# A nanobody against a bacterial pathogenicity locus protein

The binder covers a patch of helices and connecting loops on a bacterial pathogenicity locus protein, where charged side chains lie among aliphatic and aromatic ones. The structures and binding effects described here may be plausible, but all are computed rather than measured.

Target sequence: MSKKEYSKNHTDQIEILKEFQTLPGVGKSVSMDYWNLGFRSLEEIRIADPEKLYVLCCKLHGGYVDRCMLYVFRCVHYSLNTKKPNSEKLKWWNWKDTEKNQKSKR

Starting nanobody: QLQLVESGGGLVQAGGSLRLSCTASGSGFNAGWFRQGPGKEREFVAYILAGNGATYYADSVKGRFTISRDNAKNTLYLQMNSLKSEDTAVYYCAANPSRYSRGFVWGKGTRVTVSS

Predicted starting complex, target first:
């Protein structure tokens, strides 16, 4: 890999991570989790079932991940699949475990 | 650079099955299927991640369609069972061309018509 190709790849990664960080509850750490799970675009994230994504995230980290991560995944999925989102539903802590959230219709 | 060629579309009776293929000029990338029905916007059908092989499906096709990949042949498949008239659409293969690309490359599409 040439120095120019390496530099371009690093720049592309930074731009993708910045785009992920526009999502509710997604900072530098969570954006890198999406990257390491294989995601490269908001469209790919939009189609991912949050319950399945949490399981994969636990595997990525070698064990248990705080359930707040699942609440972020649920919130992100809602935000990307709703044209006129409710502002309260963009707060990831409102996606904690309840009968409704645990029985995703996906 | 990356090129995608779909095949396998055609006319099939409701309740029948069909397998779509998408041959790529490379491998090792995320890929999936989208479709556009008459008078409708293009919609997600199925997707597979390159690294972990995780698969995702639209609710309307879960349990009926199966996405799979043959890395040796650089070919993505969509097995469609229990076809319904609402599955009538042009089916498009889509893929990221590299591990650093956020954009999709799209195939030309293959038409599936489900008759009653």
């Amino acid at each position: 890999m040439s120095k120019k190709e390496y530099s371009k790849n690093h720049t592309d990664q930074i731009e993708i991570l910045k785009e992920f960080q526009t999502l509710p509850g997604v900072g530098k750490s969570v954006s890198m989790d999406y990257w390491n799970l294989g995601f490269r675009s908001l469209e790919e994230i939009r189609i991912a079932d949050p319950e399945k994504l949490y399981v994969l995230c636990c595997k990525l980290h070698g064990g248990y991940v705080d359930r707040c991560m699942l609440y972020v995944f649920r919130c992100v999925h809602y935000s990307l699949n709703t044209k006129k989102p409710n502002s309260e539903k963009l707060k990831w802590w409102n996606w904690k475990d309840t009968e409704k959230n645990q029985k995703s219709k996906r | 650079q990356l090129q995608l060629v779909e095949s396998g579309g055609g006319l099939v009776q409701a309740g029948g099955s069909l397998r779509l293929s998408c041959t790529a000029s490379g491998s090792g990338f995320n890929a999936g299927w989208f479709r556009q029905g008459p008078g409708k916007e293009r919609e997600f059908v199925a997707y597979i991640l390159a690294g972990n092989g995780a698969t995702y499906y639209a609710d309307s096709v879960k349990g009926r369609f199966t996405i799979s990949r043959d890395n040796a042949k650089n070919t993505l498949y969509l097995q469609m069972n229990s076809l319904k008239s609402e599955d009538t659409a042009v089916y498009y293969c889509a893929a990221n061309p590299s591990r650093y690309s956020r954009g999709f490359v799209w195939g030309k599409g293959t038409r599936v018509t489900v008759s009653s």

Numbering runs sequentially along each chain, not by an antibody scheme. Target residues are always marked as such, and all others belong to the binder. Each candidate is built from and compared with the working design, the best so far.

## The loop facing target R40 and its surroundings

What do R99Q, Y100F and F104R do to the starting design? The predicted effect is strongly negative. Originally, the R99 backbone hydrogen-bonds to target R40, Y100 rests against target N9 and W35, and F104 lies on target E43 and E44. The candidate has no reliable placement, so the damage cannot be traced to one contact.

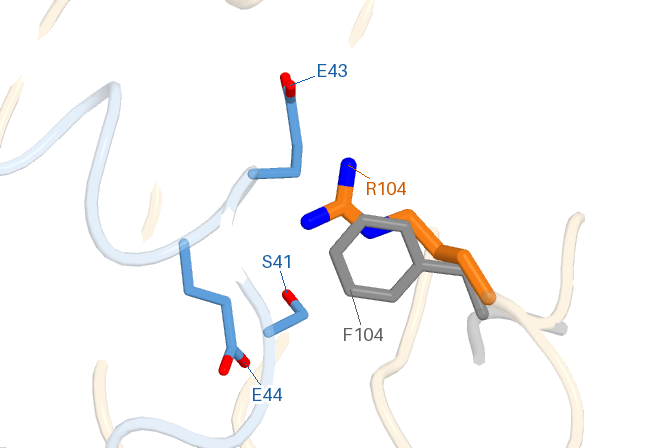
F104R is overlaid on the earlier pose near target S41, E43 and E44, with the old side chain gray, the new one orange and target residues blue. In every panel, a dashed line is a polar contact in that particular model; the discussion ignores those that don't recur across predictions.

How does the combination F29Y, G51V and R99N fare? It comes out ahead in the prediction and becomes the working design. V51 adds packing against target G38, while Y29 makes no lasting contact. N99 grazes target K8 and D12, giving up both the backbone bond to target R40 and the like-charge proximity. Added packing or reduced repulsion could explain the gain.

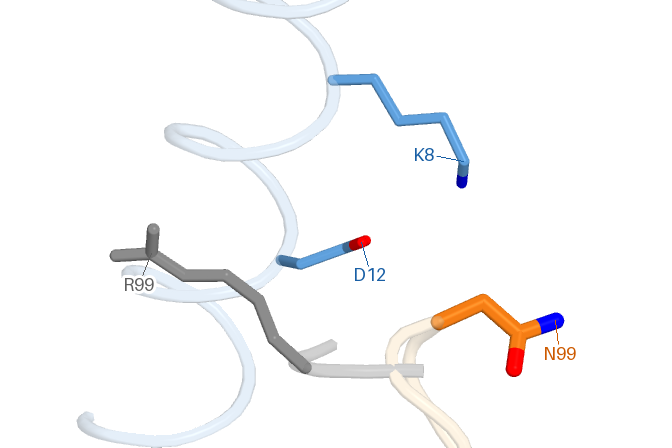
R99N appears near target K8 and D12, with the old binder overlaid on the new pose.

## Around target F39 and E44

What follows from N30K with Y56L? The pair is predicted to be deleterious. K30 keeps the bond to the backbone of target G38 and forms a salt bridge with target E44, but N96 loses its hydrogen bond to that glutamate. L56 retains target F39 and A48 without reaching target L56. A new salt bridge evidently does not guarantee a net gain.

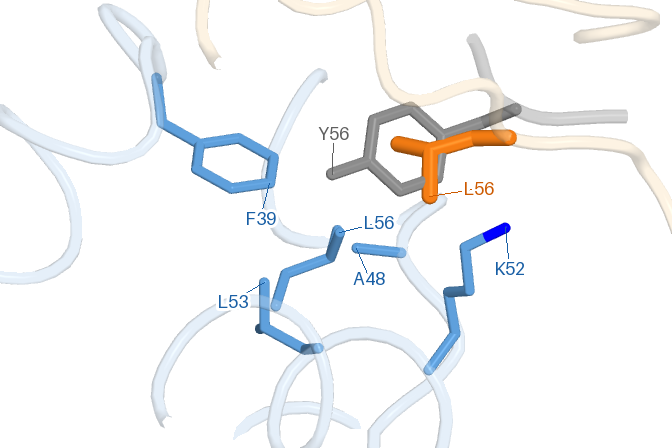
Y56L is shown with target F39, A48 and L56.

What if Y56V accompanies R102Y? The calculation strongly disfavors this candidate and cannot place it confidently. Y56 had covered target F39, A48 and L56, whereas R102 only brushed target E19. Shrinking the broad ring to valine is the likelier cause, though it is not isolated.

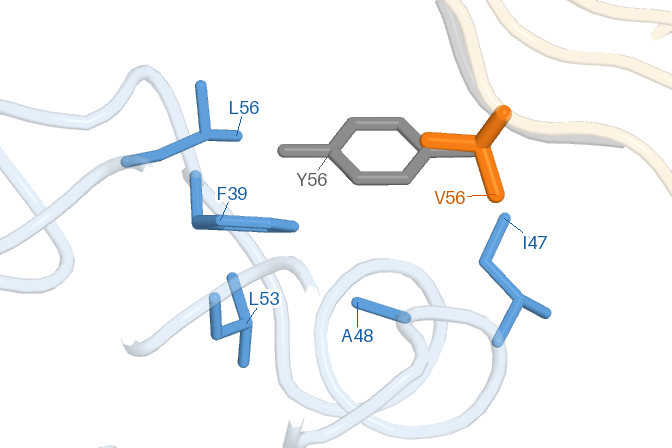
Y56V is overlaid on the earlier pose beside target F39, A48 and L56.

How do N96A and N99S compare? They come out behind in the prediction. Alanine cannot supply the hydrogen bond that N96 makes to target E44, and most of the packing goes too. S99, like N99, only skims the target, so the loss at 96 may matter more.

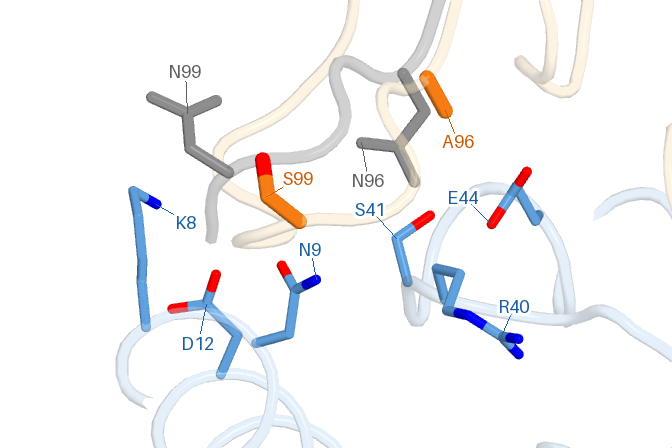
N96A and N99S are shown with target D12, R40 and E44.

What is expected of Y47G, N52Q and Y100E? They are expected to reduce affinity sharply, and no dependable pose emerges. Glycine removes a side chain that bonds to target E44 and covers target I47. N52 had bonded to the backbone of target L37, and Y100 here lay against target E15 and I16, where a glutamate could be repelled.

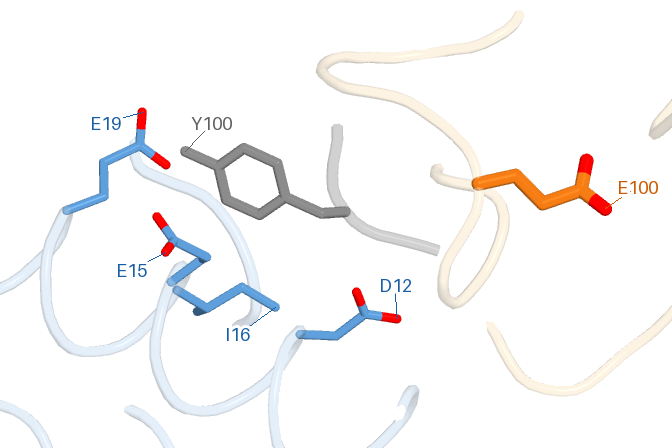
Y100E is overlaid on the earlier pose near target D12, E15, I16 and E19.

## The long binder loop and the interface rim

Where do G103Y and F104L leave the design? The predicted effect is positive, and both are carried forward. Neither new residue holds a steady target contact, and the packing of F104 on target E43 and E44 disappears. Elsewhere, Y29 and N99 gain hydrogen bonds to target R40, while N96 loses its bond to target E44 and Y56 leaves target F39. The benefit may be indirect, through a repositioned loop.

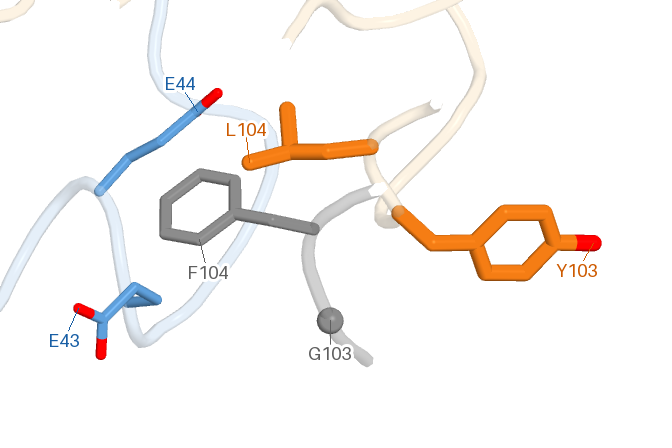
G103Y and F104L are shown with target E43 and E44.

What happens with N52E and Y100T? The candidate falls far behind in the prediction. E52 gains a salt bridge with target K59, but T100 reaches only target N9, where tyrosine also covered target Q13 and W35. Y29 also lets go of target R40. The lost aromatic packing seems to outweigh the new polar contacts.

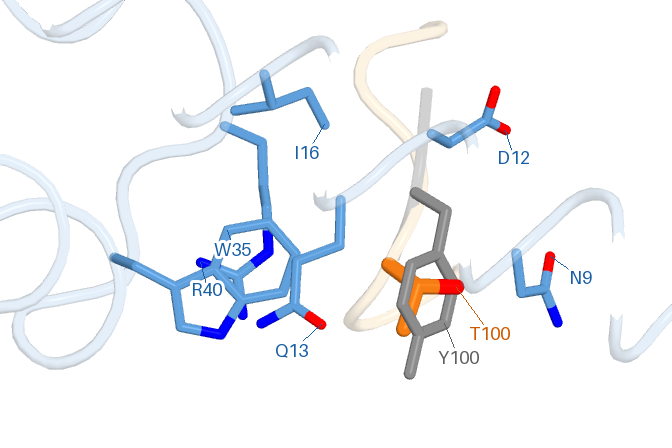
Y100T is shown with target N9, Q13 and W35.

How does the calculation treat N96L with N99R? It favors the pair, which joins the working design. N96 had scarcely reached target E44, whereas L96 lies against target R40, whose long carbon chain may suit a nonpolar partner. The restored R99 keeps a backbone bond to that arginine but brings a like charge close again, which suggests that this proximity is tolerable.

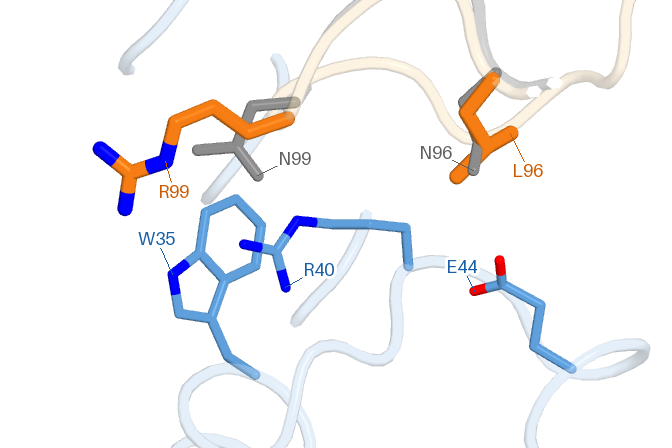
N96L and N99R are shown with target W35, R40 and E44.

What about N52L and Y100H? Together they are predicted to be neutral, so the working design stays. L52 adds packing on target L56 and L60, while H100 keeps target N9 and W35 but loses target Q13. A smaller polar ring may do much of tyrosine's job, or the two changes may offset each other.

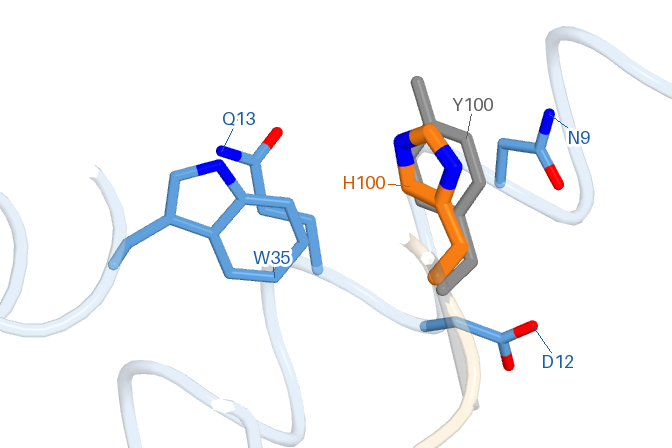
Y100H is shown with target N9, Q13 and W35.

What results from Y29H, N52V and R102H? The predicted effect is negative. H102 still touches target I16 but loses the salt bridge to target E19, and H29 trades a hydrogen bond to target R40 for one to the backbone of target G38. Packing by V52 on target L37 and L56 apparently does not compensate.

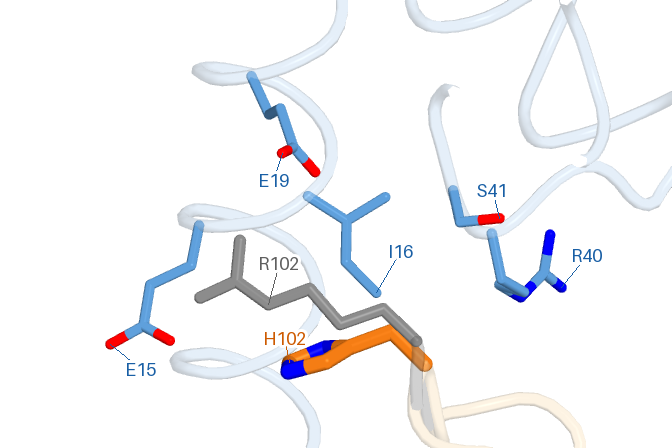
R102H is shown with target I16, E19 and R40.

## From target I47 and K52 across to target R40

How do Y47I and T55Q fare? They are predicted to be highly deleterious, leaving no trustworthy pose. Isoleucine cannot reproduce the hydrogen bond from Y47 to target E44. T55 binds target K52 through its backbone, which glutamine could in principle preserve, so suspicion falls mainly on the lost tyrosine.

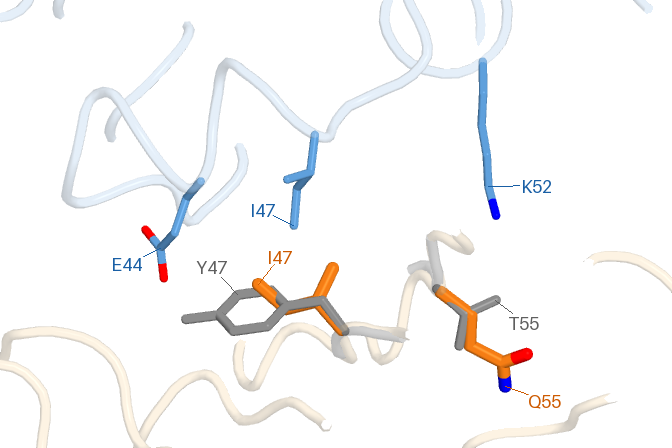
Y47I and T55Q are overlaid on the earlier pose with target E44, I47 and K52.

What is the effect of N52D with L96V? The pair is expected to reduce affinity. D52 remains at the fringe, the shorter V96 hardly reaches target R40, and R102 loses its salt bridge with target E19. Leucine's reach may be part of its value.

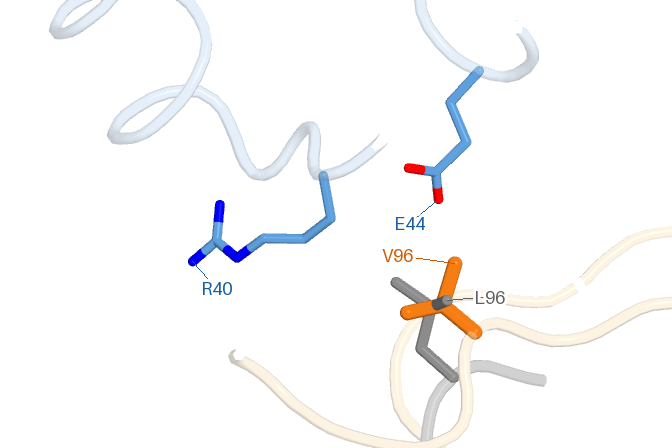
L96V is shown with target R40 and E44.

Where do Y56I and Y100P land? They come out far behind in the prediction. I56 keeps target A48 but exchanges target K52 for target F39. P100 moves from the patch around target W35 to target D12 and I16, and neighboring R99 loses its backbone bond to target R40. Proline's constrained backbone may distort the loop.

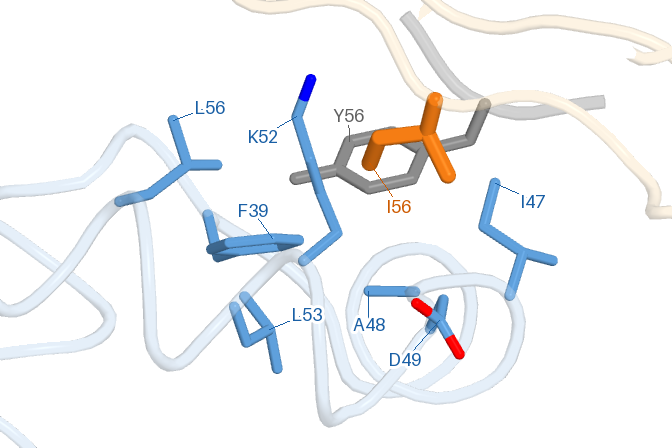
Y56I is shown with target F39, A48 and K52.

## The target loop around G38 and R40

What do L49F, A54G and L96F bring? Their predicted effect is strongly negative. Both phenylalanines keep the leucines' partners and extend to target E44, while G54 loses a faint contact with target L56. N30 stops packing against target E44, and the salt bridge from R102 to target E19 breaks. The added bulk may displace better interactions.

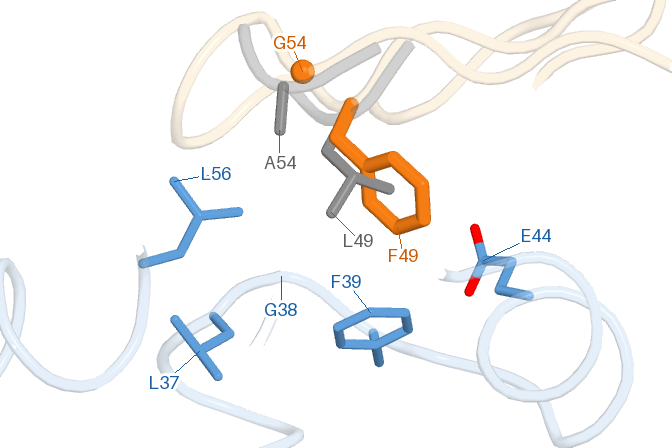
L49F and A54G are shown with target G38, F39, E44 and L56.

How are A54I and L96I judged? The calculation disfavors them. I54 settles against target L56, I96 touches target E44 as well as target R40, and E41 gains a salt bridge with target K83. These added contacts do not explain the result.

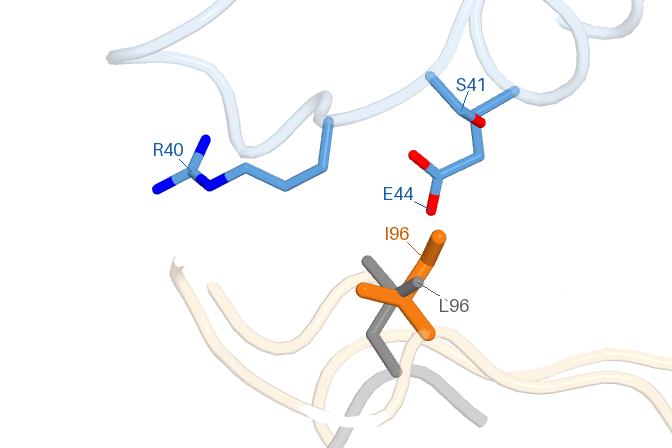
L96I is shown with target R40, S41 and E44.

What comes of N30R with L96Y? The candidate is expected to reduce affinity greatly and has no confident placement. The compact amide of N30 had linked the backbone of target G38 with target E44, while L96 lay against target R40. Two larger side chains may crowd this region.

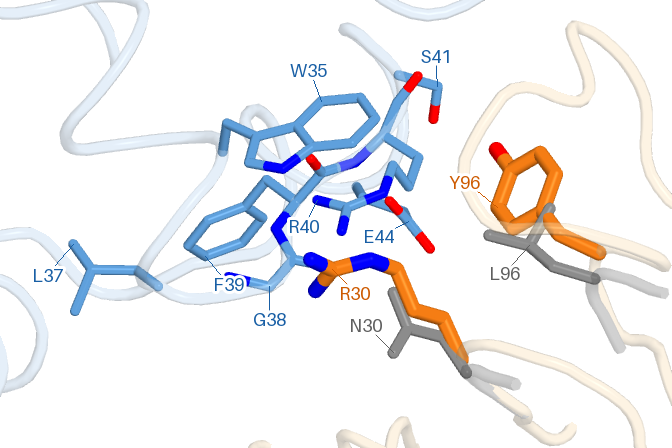
N30R and L96Y are overlaid on the earlier pose near target G38, R40 and E44.

What if N52D, L96F and Y100R are combined? The calculation heavily disfavors them, and the pose is unresolved. N52 had little contact to lose. More plausibly, F96 fits poorly against target R40, or a charged R100 cannot replace the ring beside target W35.

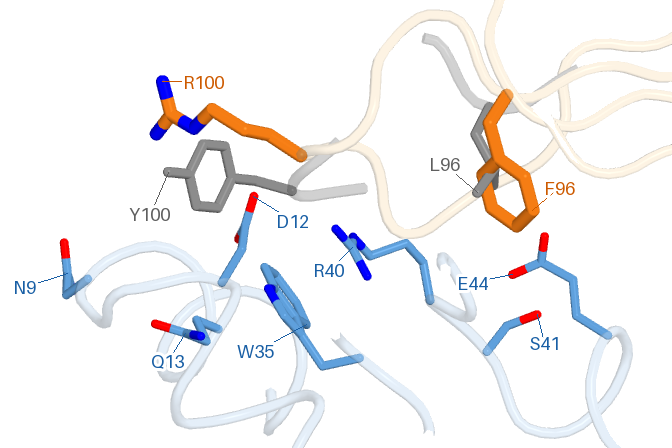
Y100R and L96F are overlaid on the earlier pose near target N9, W35 and R40.

How does N30V with L49Y compare? It is predicted to be severely deleterious, with no reliable pose. Valine's side chain cannot hydrogen-bond to target G38 or E44, and tyrosine may be too large where L49 meets target F39.

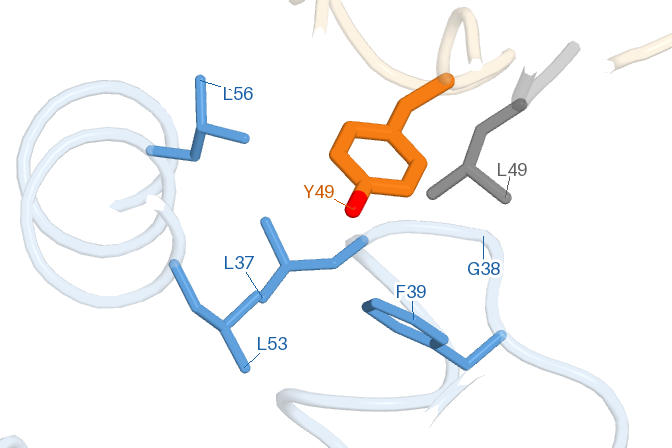
L49Y is overlaid on the earlier pose beside target L37, G38 and F39.

## The whole interface

The best design is the candidate that introduced N96L and restored R99. It carries F29Y, G51V, N96L, G103Y and F104L, has a confidently modelled interface, and comes out far ahead of the start in the prediction.

Its sequence: QLQLVESGGGLVQAGGSLRLSCTASGSGYNAGWFRQGPGKEREFVAYILAVNGATYYADSVKGRFTISRDNAKNTLYLQMNSLKSEDTAVYYCAALPSRYSRYLVWGKGTRVTVSS

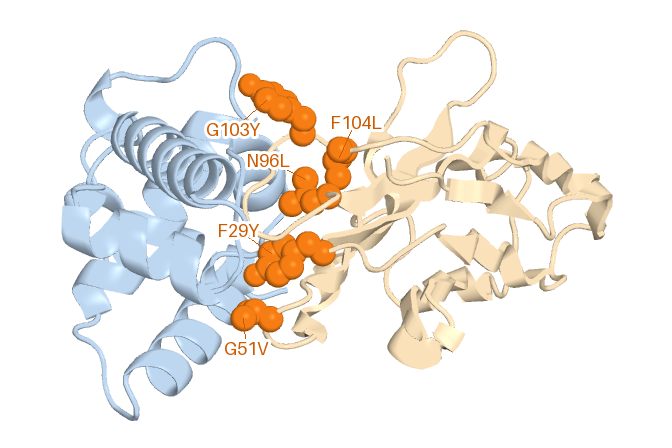
The complex shows the target in pale blue and the binder in pale orange, with side chains that differ from the start as orange spheres.

Because changes always come in groups, preferences at single positions are inferences. At the center, the predictions favor a compact amide at 30 and tyrosine at 47, both bonding to target E44. Around target R40 they favor tyrosine at 29, leucine at 96 and a backbone bond from 99. F44, L49, V51 and Y56 supply packing from target G38 to K52, with the T55 backbone holding the latter. On the other flank, the predictions favor a polar ring at 100 against target N9 and W35, and arginine at 102 opposite target E19.

The predictions disfavor candidates that replace N30, strip the rings from 47, 56 or 100, put aromatic bulk at 49 or 96, or exchange L96 for a beta-branched residue. Extra packing or a new salt bridge at the rim is not enough to make such candidates favorable.